# Designing a nanobody against a GIY-YIG nuclease family protein

How does a binder cover a greasy patch of protein surface while accommodating the charges beside it? Nonpolar side chains gain from being buried, but charged ones pay for losing their water unless they find a partner. This site, built from helices and loops, mixes both kinds. It belongs to a GIY-YIG nuclease family protein from unclassified Betaproteobacteria.

Target sequence: MLRGIVTARSLMSITSASIPFTESLIANAPQAPGVFALWAGGGIVYYGRAMTIRIALDEQLRARMLSGERVSGCSWEVAADPEQRQRELMFGYLAAHQRMPLWNDPQRLPTC

Starting nanobody: EVQLVESGGGLVQAGGSLRLSCVASGITISSYDLAWYRQPPGNERDWVATIPPDGTLYADSVKGRFTVSRDNAKNTLYLQMNSLEPEDTATYYCWDFDTRIWGQGTLVTVSS

This is the structural model for those sequences.
């Protein structure tokens, strides 16, 4: 299901394609607000939001190197309202998969 | 302080109906994305339904049987559960996406 979803903007689409999650490739990420996805096991495991996408991806790469959790890919989308766009993506994932992405699971989220 | 208080749970025979309530304080429910989750005995919480401003999403397992609605005057979210099955036995929680606050839950037991 997840791997078979195709959009009109497949290479630039946050939901349908990823690039390898490496320091050299994420260096090309925008210095702009938006959202990003982390991929593992052939599917999206996390939607995040950022005031600066590149900085957030650098932080995620470092965090995963420390934790040992394997992330195989990432994707992103520039968005003027990252919070609202992240929510739209999470709702879309929820509708398609009947659950939140693994790392967006409410049982793992702290209370505000 | 944001608080969510669920009520309306109880023991019901298979095929029966219940209506659950989630009374909110500290937020205005018409402006927030809220969800119902349920935790079957000995299991993790499963998503049931989400009510964003633009419509409601339902898990496939409850679609057609459960309906979410809200009463803005009472600041209350409802879950109408019809055609209940033993597999619906769980503690039902409401959850707010923005504040990440859970309610205390209300137990629904469906007997065969």
């Amino acid at each position: 299901m997840l791997r078979g979803i195709v959009t009109a903007r497949s290479l630039m689409s946050i939901t349908s394609a990823s690039i390898p999650f490496t320091e050299s490739l994420i260096a090309n990420a925008p210095q702009a607000p938006g959202v990003f996805a982390l991929w593992a096991g052939g599917g999206i495991v996390y939607y995040g939001r950022a005031m600066t996408i590149r900085i957030a991806l650098d932080e995620q790469l470092r965090a995963r190197m420390l934790s040992g959790e394997r992330v195989s890919g990432c994707s992103w989308e520039v968005a003027a309202d990252p919070e609202q766009r992240q929510r739209e993506l999470m709702f879309g994932y929820l509708a398609a998969h009947q659950r939140m992405p693994l790392w967006n699971d409410p049982q793992r989220l702290p209370t505000c | 302080e944001v608080q969510l208080v669920e009520s309306g749970g109880g023991l019901v025979q298979a095929g029966g109906s219940l209506r659950l309530s989630c009374v909110a304080s500290g937020i205005t429910i018409s402006s927030y994305d809220l969800a119902w989750y349920r935790q079957p005995p000995g299991n993790e919480r499963d998503w049931v339904a989400t009510i964003p401003p633009d419509g409601t999403l339902y898990a496939d397992s409850v679609k057609g049987r459960f309906t979410v609605s809200r009463d803005n005057a009472k600041n209350t979210l409802y879950l109408q559960m019809n055609s209940l099955e033993p597999e619906d036995t769980a503690t039902y929680y409401c959850w707010d996406f923005d504040t990440r606050i859970w309610g205390q839950g209300t137990l629904v037991t469906v007997s065969s």

All structures and outcomes here come from a structure prediction model, and none has been tested experimentally. Numbering runs sequentially along each chain, without an antibody scheme.

The nanobody's binding loops, CDR1, CDR2 and CDR3, converge on target F91, while its framework reaches target L94, Q98, P106 and Q107. Each design makes substitutions in the incumbent, the best nanobody so far, and is compared with it. Residues belong to the nanobody unless marked as the target's.

1. Problem: What does L57S do in CDR2? Solution: It is predicted to weaken binding. Leucine rests against target F91 and A95, whereas the small, polar serine only grazes A95. The lost nonpolar contact is the likely cost, and the starting nanobody remains the incumbent.

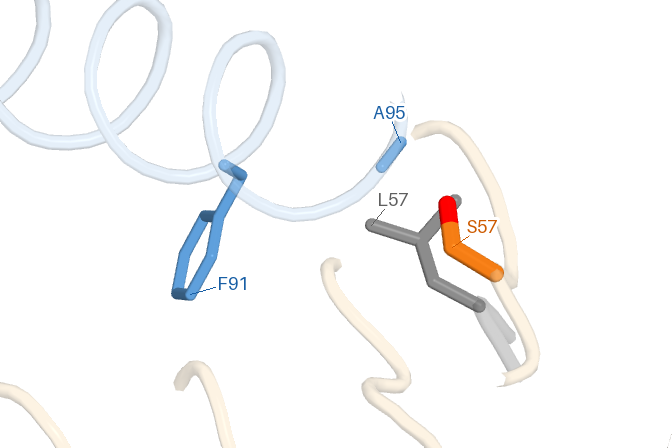
L57S beside target F91 and A95, with the old side chain in gray, the new one in orange and target residues in blue. These views use one predicted model apiece and draw its polar contacts as dashes; the description keeps to bonds found in a majority of the models.

2. Problem: What if D33S in CDR1 joins T50D and L57A in CDR2? Solution: The design ranks far worse and is dropped. All three original residues touch target F91, and D33 forms a salt bridge, a pairing of opposite charges, with target R87. The model cannot place the variant reliably. Removing that bridge, putting a charge beside the ring and shortening the leucine could each contribute.

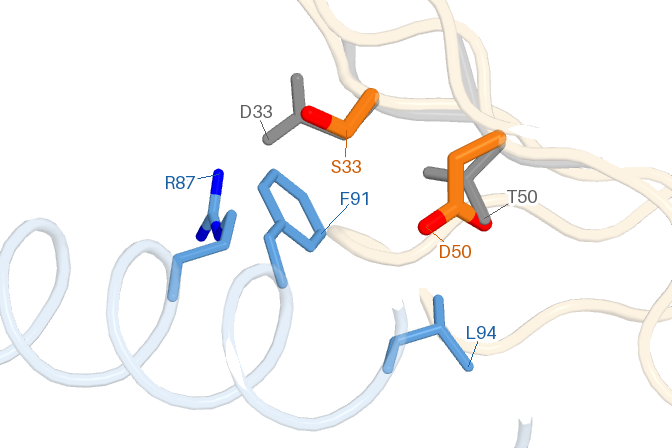
T50D and D33S laid onto the incumbent's pose, with target R87, F91 and L94.

3. Problem: How do D33G, L57K and F97I, one in each loop, fare together? Solution: Computed binding goes down sharply, and the incumbent stays. F97 normally lies against target M90, F91 and M100. This design gives up that ring, the D33 charge and the nonpolar L57 at once, and it has no dependable binding geometry to show which loss matters most.

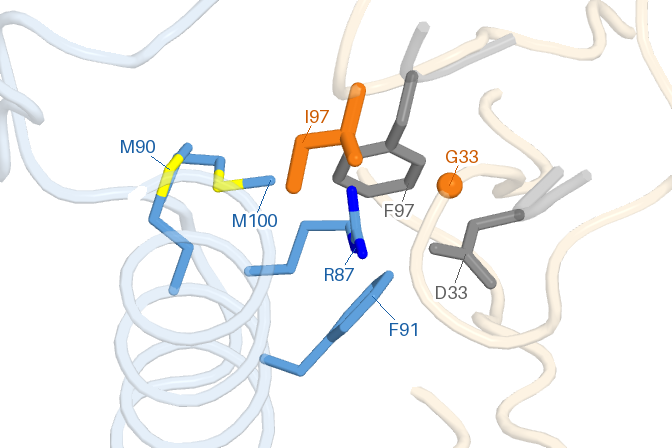
F97I and D33G with target R87, M90, F91 and M100.

4. Problem: Does T28D in CDR1 make a difference? Solution: It is predicted to be harmless, but brings no clear gain and is not kept. Neither threonine nor aspartate makes lasting contact with the target, which probably explains why the added charge matters so little.

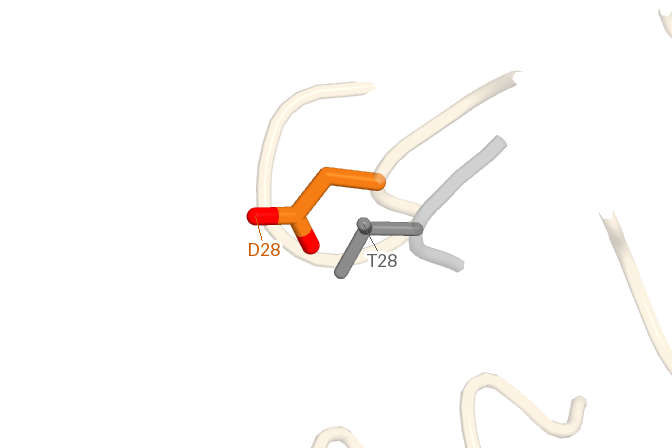
T28D, with no target residue near enough to draw.

5. Problem: What happens when CDR3 takes F97I, D98N and R100Q? Solution: By the model, this nanobody is much less likely to bind, so it is set aside. Besides shrinking residue 97, it removes the charge that pairs D98 with target R87 and replaces R100, which leans on target L109. No clear arrangement emerges. D98 and R100 sit near like charges, target E83 and R49 respectively, but any relief from neutralizing them appears outweighed.

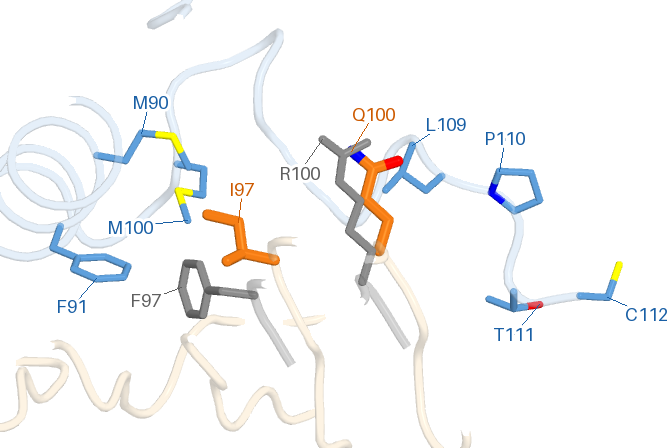
F97I and R100Q with target residues including M90, F91, M100 and L109.

6. Problem: What is the effect of R100Y alone in CDR3? Solution: The design ranks worse, so arginine stays. Tyrosine keeps the contact with target L109 and removes a positive charge near target R49. That looks favorable on paper, and the contacts do not explain the decline.

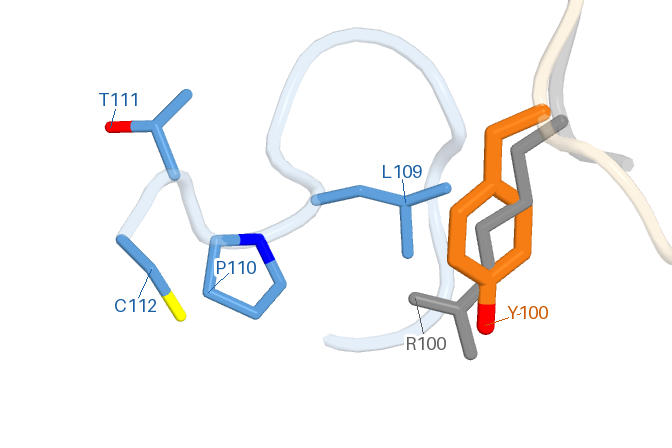
R100Y beside target L109, P110, T111 and C112.

7. Problem: How does CDR2 respond to L57D? Solution: The substitution is predicted to be very harmful and is discarded. Where leucine covers target F91 and A95, aspartate leaves the model unsure how the proteins meet. Stripping water from a carboxylate beside nonpolar groups is costly, which may be why it fares worse than serine.

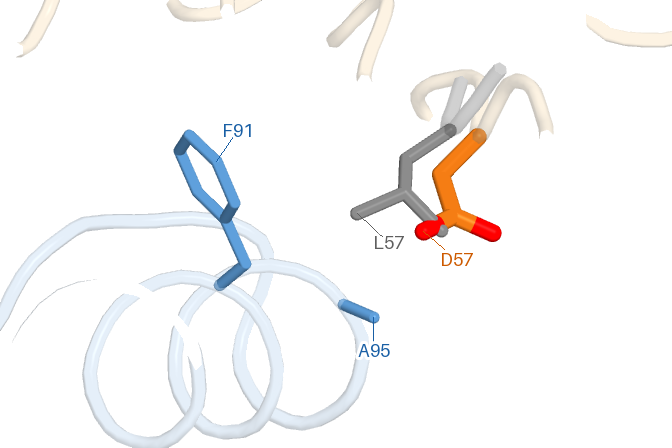
L57D with target F91 and A95.

8. Problem: What comes of F97R, R100K and I101L in CDR3? Solution: Computed binding falls steeply, and none is kept. The original R100 and I101 touch target L109 and T111 respectively, while the variant's contacts are uncertain. Those two swaps are chemically mild, so suspicion falls on a charged residue 97 facing target M90, F91 and M100, although this design does not isolate it.

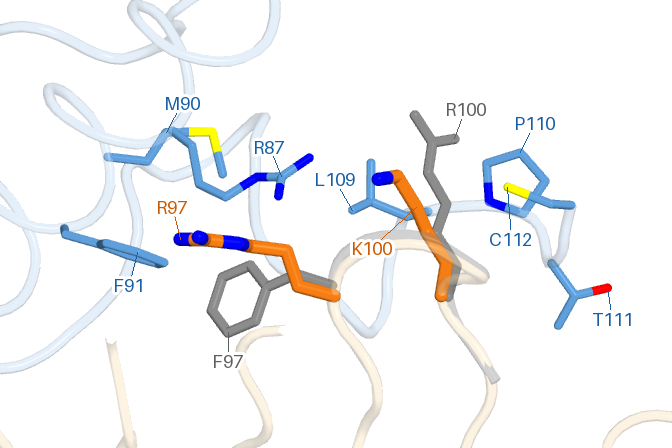
F97R and R100K overlaid on the incumbent's pose, with target residues including R87, M90, F91 and L109.

9. Problem: And L57K by itself in CDR2? Solution: It is predicted to weaken binding, so leucine stays. Lysine has a long hydrocarbon stem, but the model finds no convincing fit to replace leucine's contact with target F91 and A95. Taken with serine and aspartate, this suggests a preference for a nonpolar side chain here.

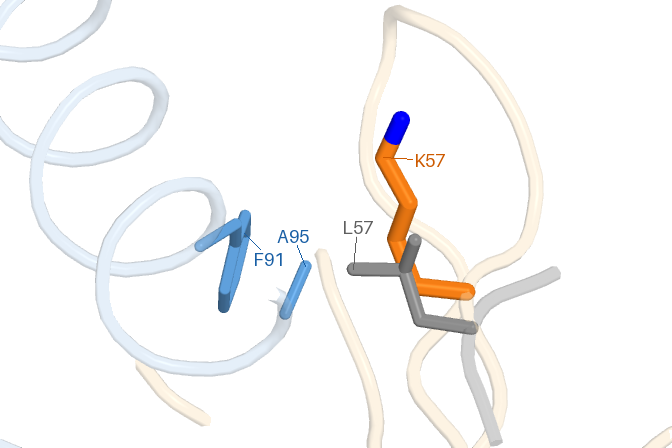
L57K next to target F91 and A95.

10. Problem: Where do P52Y, L57Y and A59I in CDR2 lead? Solution: The design ranks far below the incumbent, which stands. Originally, P52 and L57 both meet target F91, and A59 just brushes target Q98. Every replacement is larger, and losing proline may also reshape the loop. Crowding is plausible, but the predicted complex is too uncertain to confirm it.

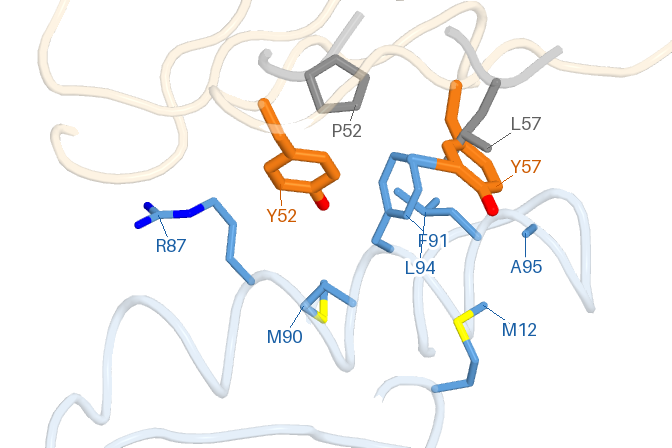
P52Y and L57Y with target residues including M90, F91, L94 and A95.

11. Problem: What about T50G in CDR2 with D98G and R100I in CDR3? Solution: The combination is predicted to weaken binding greatly and goes no further. It replaces side chains that meet target F91, R87 and L109 respectively, and the nanobody loses its well-defined position. Glycine offers neither side-chain packing nor charge and may loosen the loops, though R100I could also be responsible.

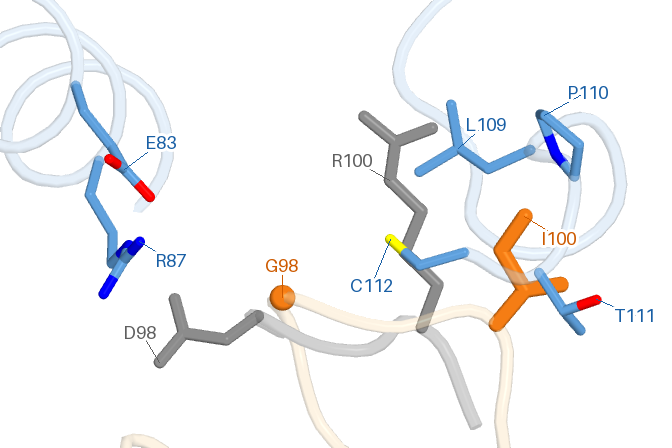
R100I and D98G laid onto the incumbent's pose, with target residues including E83, R87 and L109.

12. Problem: How do T50E and P52S in CDR2 combine with R100Y? Solution: The model finds binding much less likely, and the incumbent holds. T50 and P52 both border target F91, and their more polar replacements may suit that ring poorly, though the new contacts cannot be trusted. R100Y alone costs less, which suggests the CDR2 substitutions add to the damage.

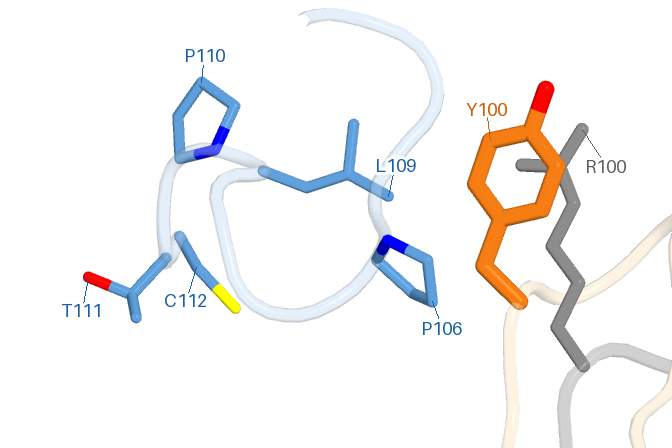
R100Y with target P106 and L109 through C112.

13. Problem: What does F97W do in CDR3? Solution: It is predicted to strengthen binding greatly, and this design becomes the incumbent. Tryptophan retains phenylalanine's contacts with target M90, F91 and M100 and also reaches target P106. Elsewhere, framework E44 gains contact with target Q107. Methionine and proline both stack well against aromatic faces, so the broader ring probably fills this nonpolar patch more completely.

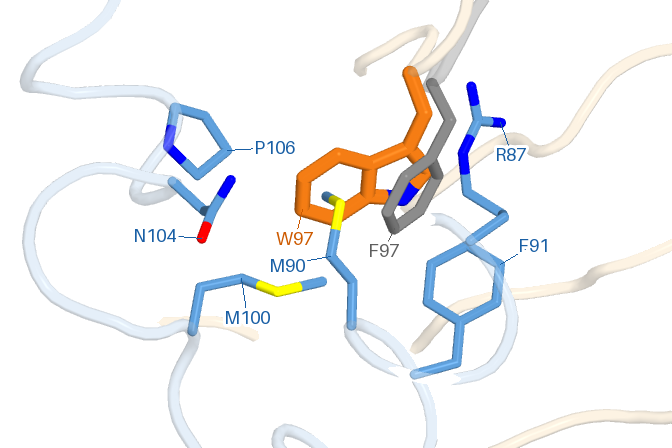
F97W among target R87, M90, F91, M100, N104 and P106.

14. Problem: With W97 in place, how does L57I in CDR2 fare? Solution: It ranks about the same, and leucine is retained. Isoleucine only skims target F91 and A95, and E44 loses its contact with target Q107. Since the polar replacements tried singly all rank worse, nonpolar character may matter more here than a snug fit.

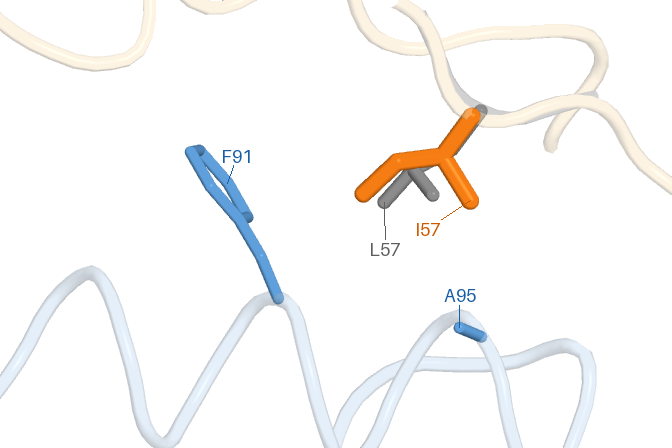
L57I alongside target F91 and A95.

15. Problem: Does I101L in CDR3 shift the prediction? Solution: Computed binding is essentially unchanged, so the substitution is not adopted. In this incumbent, I101 lies against target C112. Leucine makes only glancing contact there, and D33 fits less closely against target R87. Neither detail seems to carry much weight.

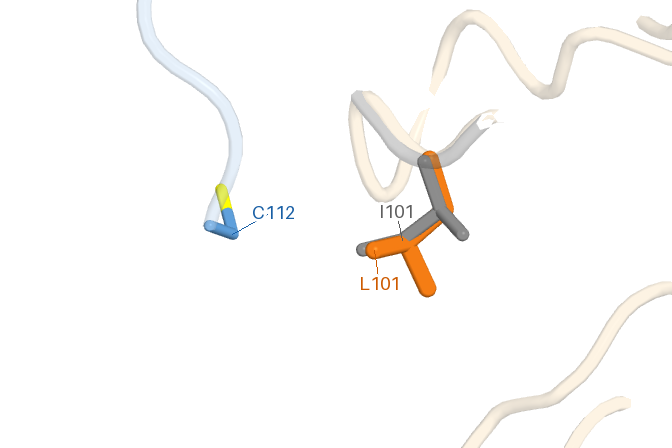
I101L near target C112.

16. Problem: What follows from R100I alone in CDR3? Solution: The design ranks far worse and is rejected. Arginine lies along target L109, yet with the nonpolar isoleucine the model cannot settle on a complex. Tyrosine also ranks worse here, so arginine's reach, flexibility or charge may matter in a way the contacts do not reveal.

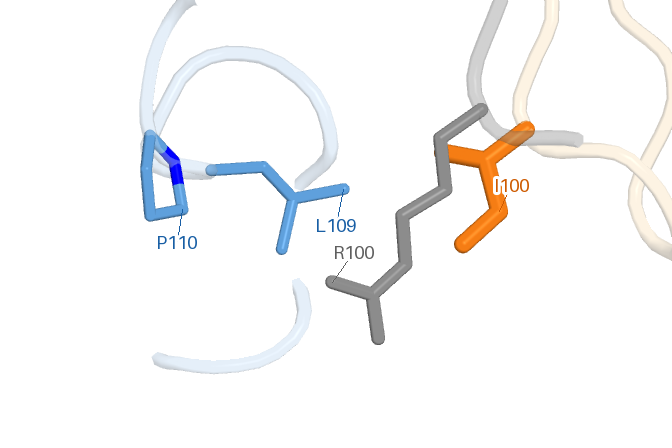
R100I with target L109 and P110.

17. Problem: What do T50Q and L57R in CDR2 do alongside D98E in CDR3? Solution: Together they are predicted to be very harmful, leaving the incumbent in place. Longer, polar side chains replace those touching target F91. Glutamate keeps the charge that pairs with target R87, but its extra length could upset that bridge. With the variant's placement in doubt, these causes cannot be separated.

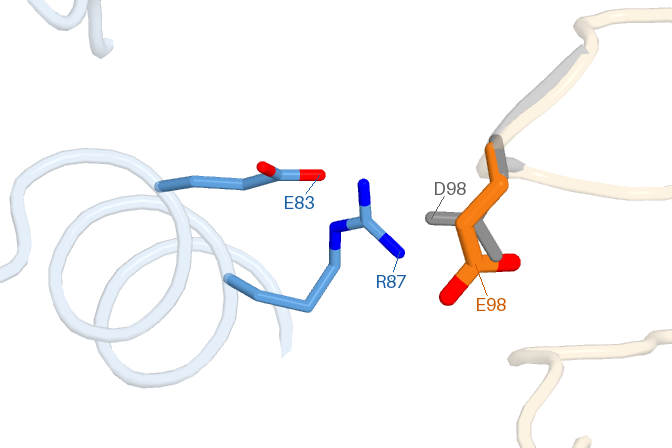
D98E superimposed on the incumbent's pose, with target E83 and R87.

18. Problem: What happens with S31N and Y32D in CDR1 plus D54Y in CDR2? Solution: Computed binding goes up, and all three enter the new incumbent. Residues 31 and 32 have no stable target contact before or after. Y54, unlike the aspartate it replaces, rests against target E88. W97 also gains a backbone hydrogen bond to target R87, while close packing is lost between D33 and target R87 and between E44 and target Q107. Trading an acid for a ring near a glutamate is a plausible benefit, but no design isolates it.

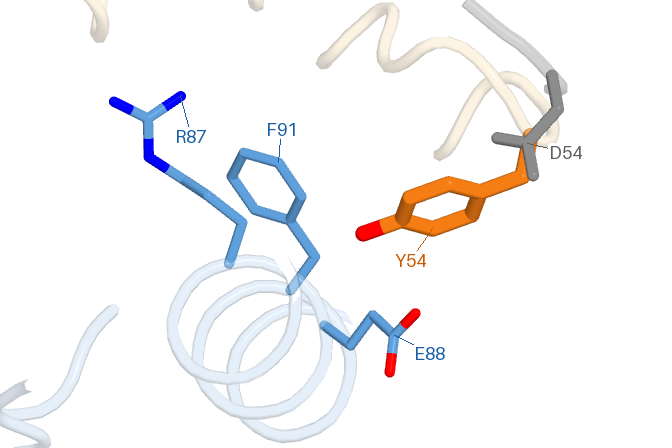
D54Y beside target R87, E88 and F91.

19. Problem: How do D33K, Y54S and D98Q, spread across the three loops, compare? Solution: By the model, binding becomes far less likely, and the incumbent stays. Both acids that pair with target R87 disappear, one replaced by a positive charge, and so does the ring against target E88. The variant has no reliable position on the target. Lost attraction to target R87 is a reasonable but unproven explanation.

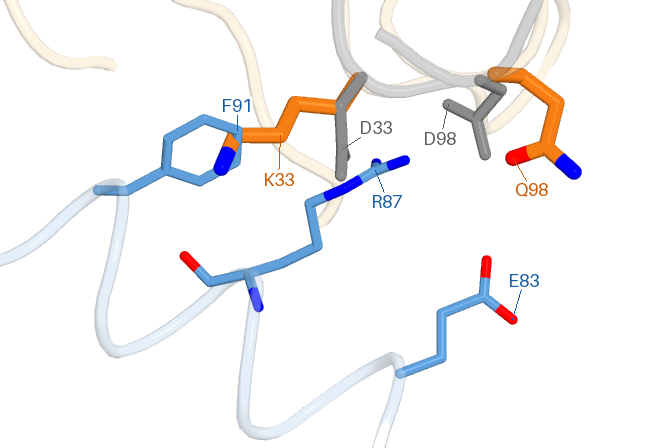
D33K and D98Q laid onto the incumbent's pose, with target E83, R87 and F91.

The best overall is design 18, carrying S31N, Y32D, D54Y and F97W. It ranks far better than the starting nanobody, and the model has moderate confidence in its interface.

Final nanobody: EVQLVESGGGLVQAGGSLRLSCVASGITISNDDLAWYRQPPGNERDWVATIPPYGTLYADSVKGRFTVSRDNAKNTLYLQMNSLEPEDTATYYCWDWDTRIWGQGTLVTVSS

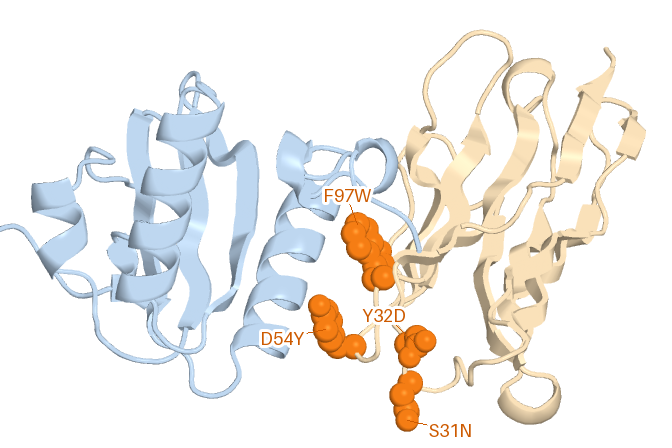
The final complex, with the target in pale blue, the nanobody in pale orange and side chains that differ from the start as orange spheres.

What does this target want from a binder? Most clearly, the predictions favor a broad aromatic side chain at position 97, where tryptophan spans target M90, F91, M100 and P106. They also favor leucine or isoleucine at 57, facing target F91 and A95, and arginine at 100, beside target L109.

Evidence from combined substitutions is less direct. It supports keeping aspartates at 33 and 98 to pair with target R87, and the compact T50 and P52 around target F91. Tyrosine at 54 is favored in the company of N31 and D32. Y37, W95 and W102 around target P106, and W47 and D60 at target Q98, complete much of the modelled interface but are never varied.

The predictions argue against polar or charged residues at 57 and against isoleucine or tyrosine at 100. They also discourage replacing several established contact residues at once, since every design that does so ranks far worse.